A two-helix minibinder against a Lichtheimiaceae cyclin domain

The surface covered by the binder was a mostly helical face of a cyclin domain-containing protein from Lichtheimiaceae. It ran from the target's N-terminal helix, across a hydrophobic stretch, to a cluster of charged side chains. The binder, 85 residues long, laid two helices and their connecting loop over it.

Target sequence: MGTLQFRQSNLDALLTYAVSNVDSIIQCSPPKKHYQHMLLPSLQSFITTMYSRCHLTPTVLIIALIYLDRLKCKLPSQARGEFDTHYKLFLAAILLASKYIEDHNRLTKSICRAVAPLYGPRELAEMERSFLAIVSVSQIK

Starting binder: SLEKKLKKLQKKLMKLLLKENKIFQQIMKMVKKHLAKRIDDPKEEAEADKKFIKRLMKKVRKFNKVGAKVDKTEEKIEKVEAALA

Structure prediction before any mutation:
Amino acid sequence: MGTLQFRQSNLDALLTYAVSNVDSIIQCSPPKKHYQHMLLPSLQSFITTMYSRCHLTPTVLIIALIYLDRLKCKLPSQARGEFDTHYKLFLAAILLASKYIEDHNRLTKSICRAVAPLYGPRELAEMERSFLAIVSVSQIK
Amino acid sequence: SLEKKLKKLQKKLMKLLLKENKIFQQIMKMVKKHLAKRIDDPKEEAEADKKFIKRLMKKVRKFNKVGAKVDKTEEKIEKVEAALA
Repeated sequence: MGTLQFRQSNLDALLTYAVSNVDSIIQCSPPKKHYQHMLLPSLQSFITTMYSRCHLTPTVLIIALIYLDRLKCKLPSQARGEFDTHYKLFLAAILLASKYIEDHNRLTKSICRAVAPLYGPRELAEMERSFLAIVSVSQIK
Repeated sequence: SLEKKLKKLQKKLMKLLLKENKIFQQIMKMVKKHLAKRIDDPKEEAEADKKFIKRLMKKVRKFNKVGAKVDKTEEKIEKVEAALA
């Protein structure tokens, strides 16, 4: 029984919890056929890859979960998202969480680089602003 | 003997892994409990979040400290195993 079993199981549990929280925020439409060229991995795979590639920490992820829960509480019950809304919400949440904890923008830059093929800097900034507008996050900062 | 040293290190490693796992489970319980709370007043909610994050960071520092001991113990085991090969 090596260290890998405990540590991997714990990380998997945290990431699965994060996926469940993101998935429960809003119902999203399936992608339309003409958008298949924008192939998104599963939400589980996306979140796992972002955690690894950006060197996120459990602290950053957990702060992001607080942001996500606060957003969920403020959405109308009939709100619906597009095929990639879950991905955008997660990105906005980890950007806000990284800015809450980080003094030097390392995570913000790393997140921006990791998603550059999918989303540009303007799109990420708009995701973040839209998120903040809903949650009134000034109380956390 | 190196074989006795290896057995001692393996026993230490298991104890540290169990401790690391226990702290992680405590962190998960803290998070789930905090997110289950509902506070209507935005100022009280923000203050509760700030207090929670401070408690969380304390627990995460303890988690990381034990994790560093796990890593160091694994390095020692690898050196002893190489010497026995």

All structures and binding outcomes described here came from computation, and none was measured. Each mutant was built on the best design so far and compared with it.

1. The effect of L17->S on predicted binding was favorable. In the binder's first helix, L17 had rested against T3 and F6 of the target, and serine kept both neighbors. A small polar residue may have suited this end of the interface, though the contacts did not show why. S17 was carried forward.

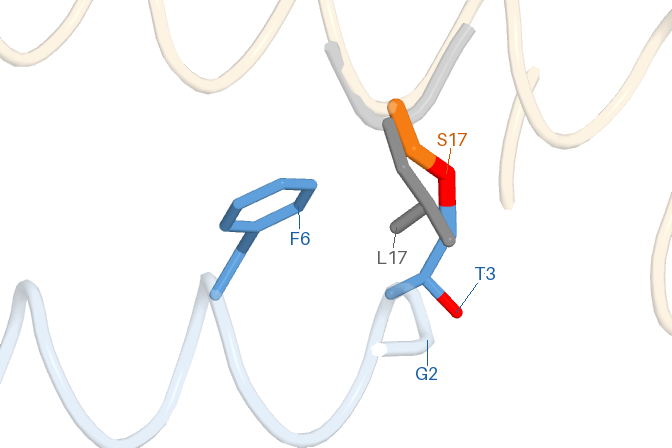
L17->S beside target G2, T3 and F6, with the old side chain in gray, the new one in orange and target residues in blue. Dashes in these pictures mark polar contacts in a single prediction; a bond that most other predictions lack is treated as absent in the text.

2. N21->S/F24->M strongly destabilized the modelled complex. Both positions lay in the first helix. Serine retained the asparagine's contact with target F6 and hydrogen bond to target N10, while methionine stayed against N10 and also reached target P58. Elsewhere, binder Q25 lost its hydrogen bond to N10 and binder I53 left target I66. This mutant alone could not apportion the damage, and it was dropped.

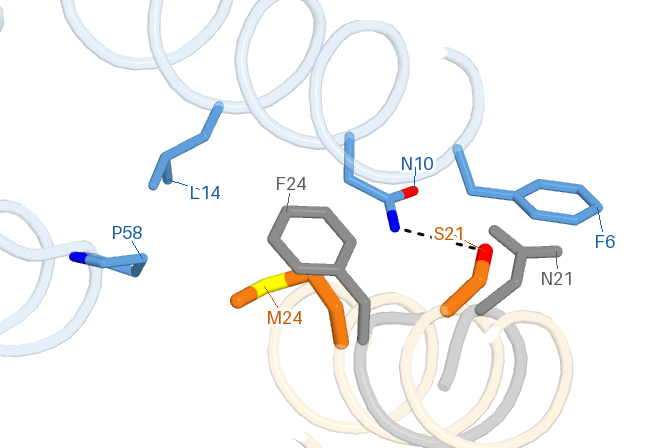
N21->S/F24->M with target F6, N10, L14 and P58.

3. For predicted binding, F24->M by itself was highly detrimental, enough to account for the previous result. Methionine again touched target N10 and P58, and binder E45 gained a salt bridge to target K74. The contacts therefore did not explain the loss, but a flexible chain may have been a poor substitute for a broad, rigid ring.

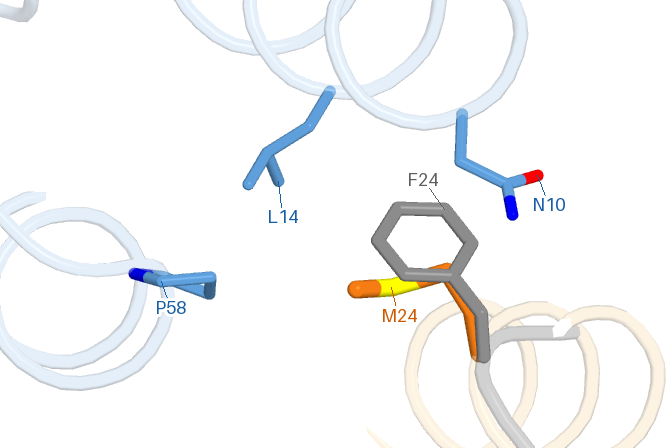
F24->M with target N10, L14 and P58.

4. Carrying N21->A, the binder formed a much weaker predicted interaction than the best design so far. Alanine still touched target F6 but could not hydrogen-bond to target N10, and a new contact between binder F24 and target L14 did not compensate. The lost bond was the likely cause. Serine had preserved it, but was never tested without a change at position 24.

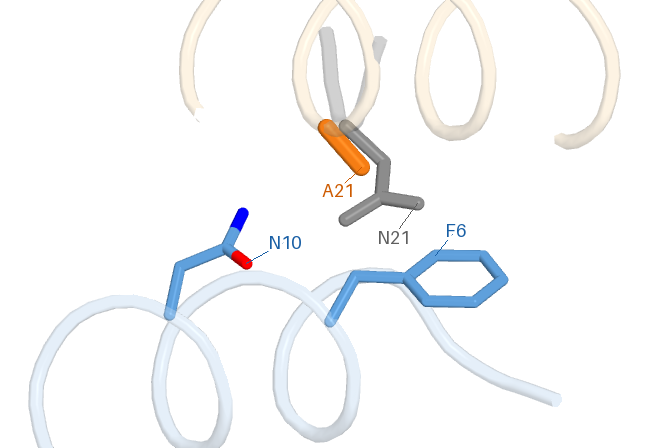
N21->A with target F6 and N10.

5. The F24->S mutant was computed to be a far weaker binder. Serine remained against target N10, but farther along the helix binder L13 and S17 lost target T3, and binder L18 lost target F6. Since methionine had also fared badly, the phenyl ring seemed important, perhaps for seating the first helix. F24 stayed.

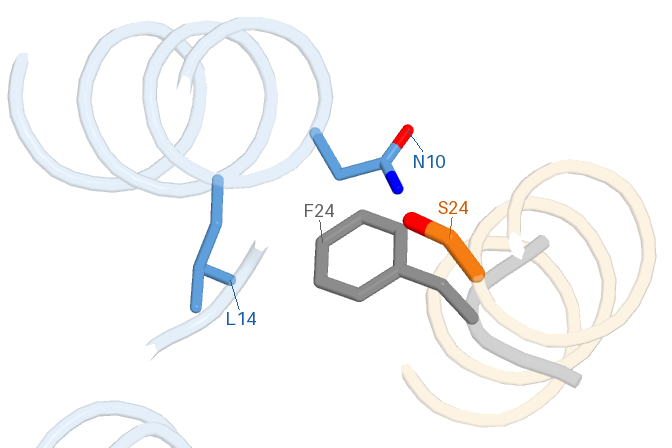
F24->S with target N10 and L14.

6. With K32->E/L35->K, engagement of the target was expected to be severely impaired. Late in the first helix, glutamate kept the lysine's contact with target Y17 and added a hydrogen bond to it. L35 had nestled among target Y17, L65, I66 and D69; its replacement hydrogen-bonded to Y17 and the target's own N21 and touched D69, but gave up L65 and I66. Binder R38 also lost target C73. Trading hydrophobic packing for polar bonds was a plausible cause, although neither change was isolated.

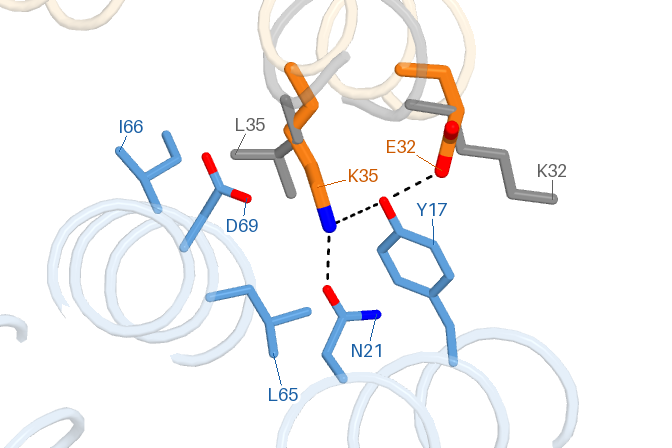
K32->E/L35->K with target Y17, N21, L65, I66 and D69.

7. The effect of M28->D/K50->F on predicted binding was very unfavorable. M28, in the first helix, had covered target L14 and Y17, whereas K50, in the second, had only grazed target Y100 and K141. The mutant could not be placed on the target with confidence, so its contacts were unknown. A carboxylate would be costly to bury against leucine and tyrosine, but the phenylalanine could also have contributed.

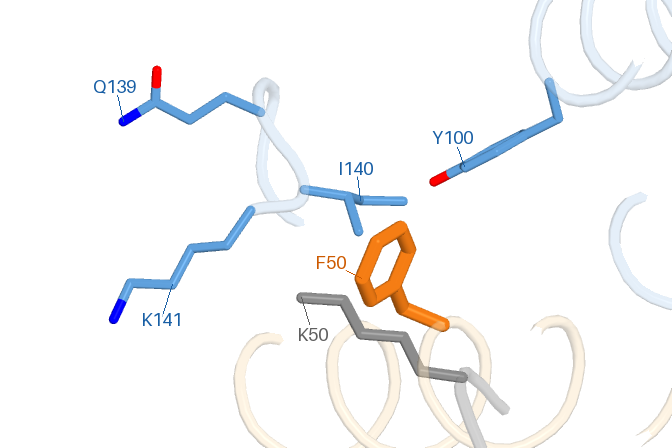
The K50->F change with target Y100, Q139, I140 and K141.

8. P42->T left the stability of the modelled complex essentially unchanged. The proline, near the start of the second helix, had made no lasting contact with the target, and threonine merely brushed target Q139. A salt bridge between binder E45 and target K74 appeared without evident benefit. Proline was retained.

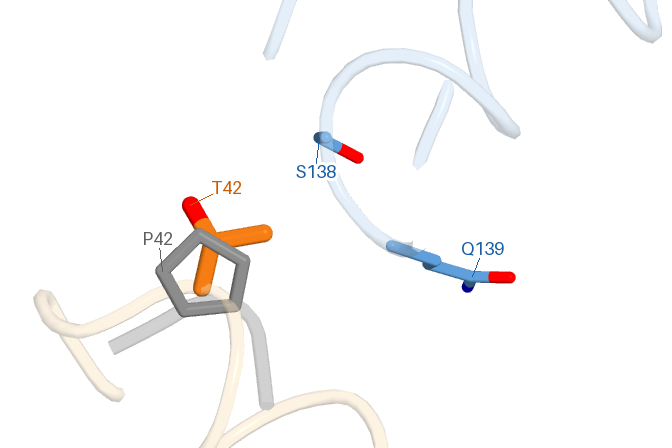
P42->T with target S138 and Q139.

9. For predicted binding, F52->D was detrimental. The ring had leaned from the second helix onto target I66, and aspartate found no stable partner. Binder V31 and L35 also lost their hold on target I62 and I66, respectively, while binder I27 and M57 picked up target I62 and I63. This reshuffling suggested that F52 helped organize the packing over these isoleucines, a job ill suited to a short, charged residue.

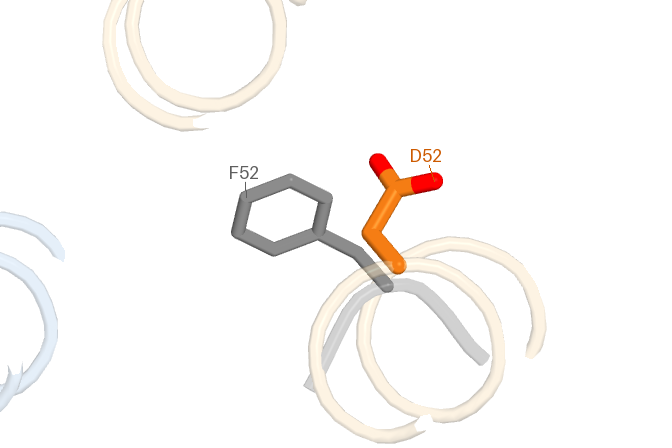
F52->D, with the old binder laid onto the new pose and no target residue near enough to be drawn.

10. Carrying P42->E/F63->W, the binder made a stronger predicted interaction than the best design so far. Neither original residue, both in the second helix, had held a consistent target contact. Glutamate now formed a salt bridge with target K74, tryptophan lay against target P58, and binder F24 gained target L14. A complementary charge and a larger ring each made chemical sense, but their contributions could not be separated. Both were carried forward.

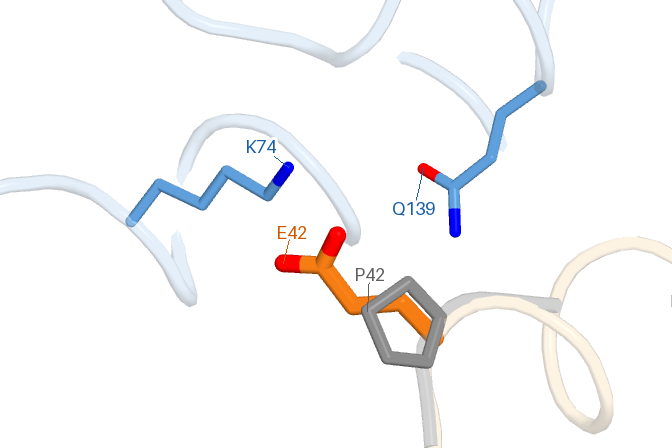
The P42->E change with target K74 and Q139.

11. The D71->G mutant was a roughly equivalent binder in the prediction. Late in the second helix, D71 had formed a salt bridge with target R7, which glycine scarcely reached. Binder Q25 also lost its hydrogen bond to target N10. Neither interaction appeared essential, perhaps because water competes well for such polar groups. D71 was kept.

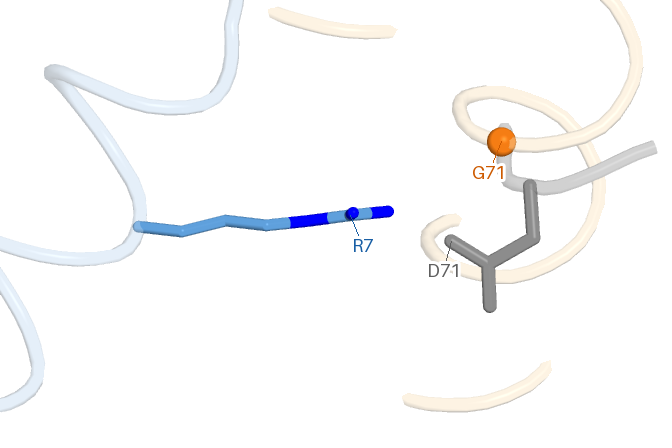
D71->G with target R7.

12. With V70->I, engagement of the target was expected to be enhanced. Valine, in the second helix, had touched target T3 and R7, while isoleucine contacted only R7. Binder E20 exchanged its salt bridge to R7 for a hydrogen bond to target N10, binder Q25 lost its bond to N10, and binder F24 gained target A13. The extra carbon may have fitted better along the arginine's aliphatic stem and let the first helix settle differently. I70 was carried forward.

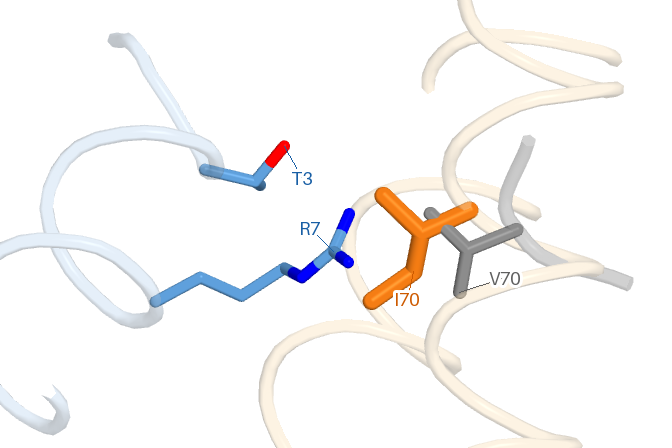
V70->I with target T3 and R7.

13. The effect of M28->A/E45->A on predicted binding was severely detrimental. Alanine at 28 no longer reached target L14 or Y17. E45, in the second helix, had lain along target R70, formed a salt bridge with it and hydrogen-bonded to target Q139; alanine left only a glancing touch on R70. Either loss could have mattered. Both mutants lacking M28 fared very badly, but each carried a second change.

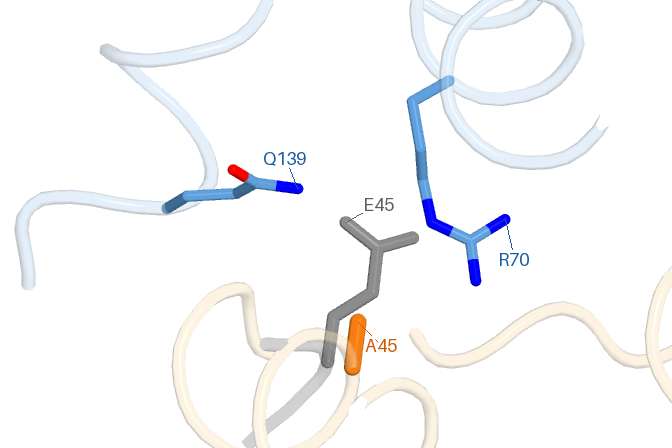
The E45->A change with target R70 and Q139.

14. I53->W destabilized the modelled complex. Tryptophan occupied the same site as the isoleucine, reaching from the second helix to target I63, I66 and Y100. Farther away, binder F24 lost target A13 and L14, binder E20 returned from target N10 to R7, and binder Q25 regained N10. The bulkier ring may have shifted the whole binder, so I53 stayed.

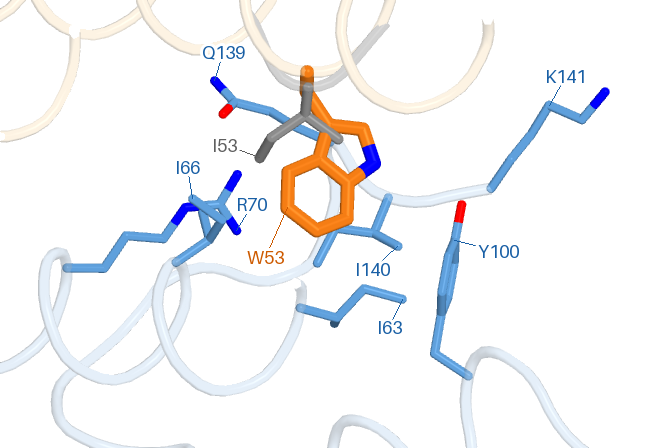
I53->W, with the old binder laid onto the new pose, beside target I63, I66, R70, Y100, Q139, I140 and K141.

15. For predicted binding, D49->S was unfavorable. Serine, in the second helix, still touched target R70 but could not replace the aspartate's salt bridge. Binder F24, E20 and Q25 rearranged as in the preceding mutant. Unlike the pairing of binder D71 with target R7, this charge pair seemed to matter, and D49 was retained.

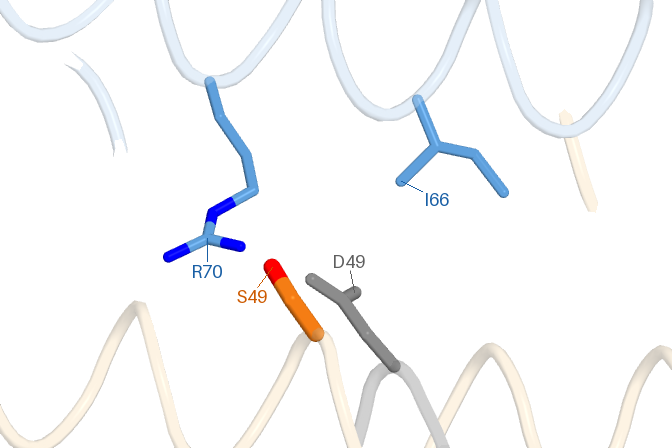
D49->S with target I66 and R70.

16. Carrying A46->L/L56->V, the binder about matched the best design so far in predicted binding. In the second helix, leucine at 46 traded the alanine's contacts with target S138 and Q139 for I140, and valine at 56 kept the contact with target I62. Binder M57 gained target T59. Both changes may have been tolerated, or their effects may have cancelled; neither was adopted.

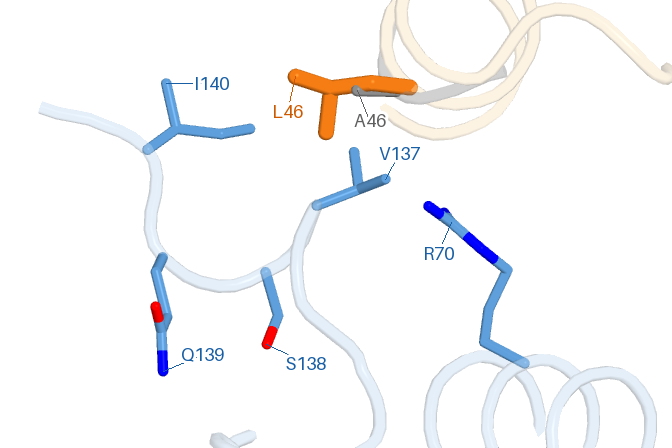
The A46->L change with target R70, V137, S138, Q139 and I140.

The best design overall was mutant 12, which combined L17->S/P42->E/F63->W/V70->I. Its interface was modelled with confidence, and it was predicted to bind far better than the starting design.

Final binder: SLEKKLKKLQKKLMKLSLKENKIFQQIMKMVKKHLAKRIDDEKEEAEADKKFIKRLMKKVRKWNKVGAKIDKTEEKIEKVEAALA

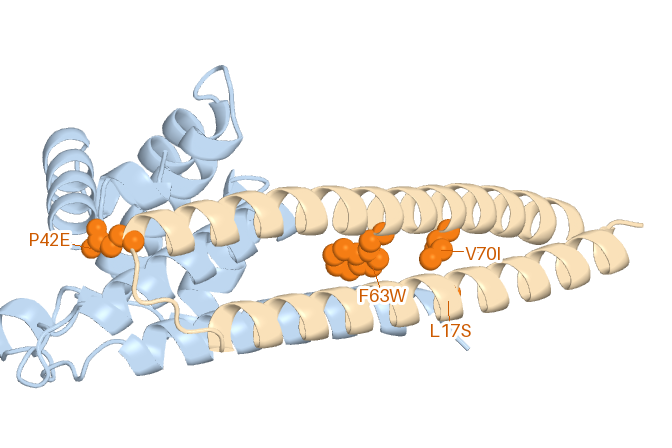
The final complex, with the target in pale blue, the binder in pale orange and side chains differing from the start as orange spheres.

Along the target's N-terminal helix, the predictions favored a binder with phenylalanine at 24 against N10, A13 and L14, and a hydrogen-bonding asparagine at 21 facing N10. They preferred serine to leucine at 17, and isoleucine to valine at 70 beside target R7. Over the hydrophobic middle, they favored F52 on target I66 and the moderately sized I53 against target I63, I66 and Y100. Binder M28 and L35, around target Y17, also appeared to need nonpolar side chains, though that evidence came from double changes.

At the charged end, the predictions favored an acid at binder position 49 opposite target R70. Binder E45 on R70, E42 on target K74 and W63 on target P58 had support only from paired changes, while the salt bridge from binder D71 looked dispensable. The things to avoid were removing the ring at 24 or the hydrogen bond at 21, putting charge into the hydrophobic middle, crowding position 53 and stripping away the acids that faced target R70.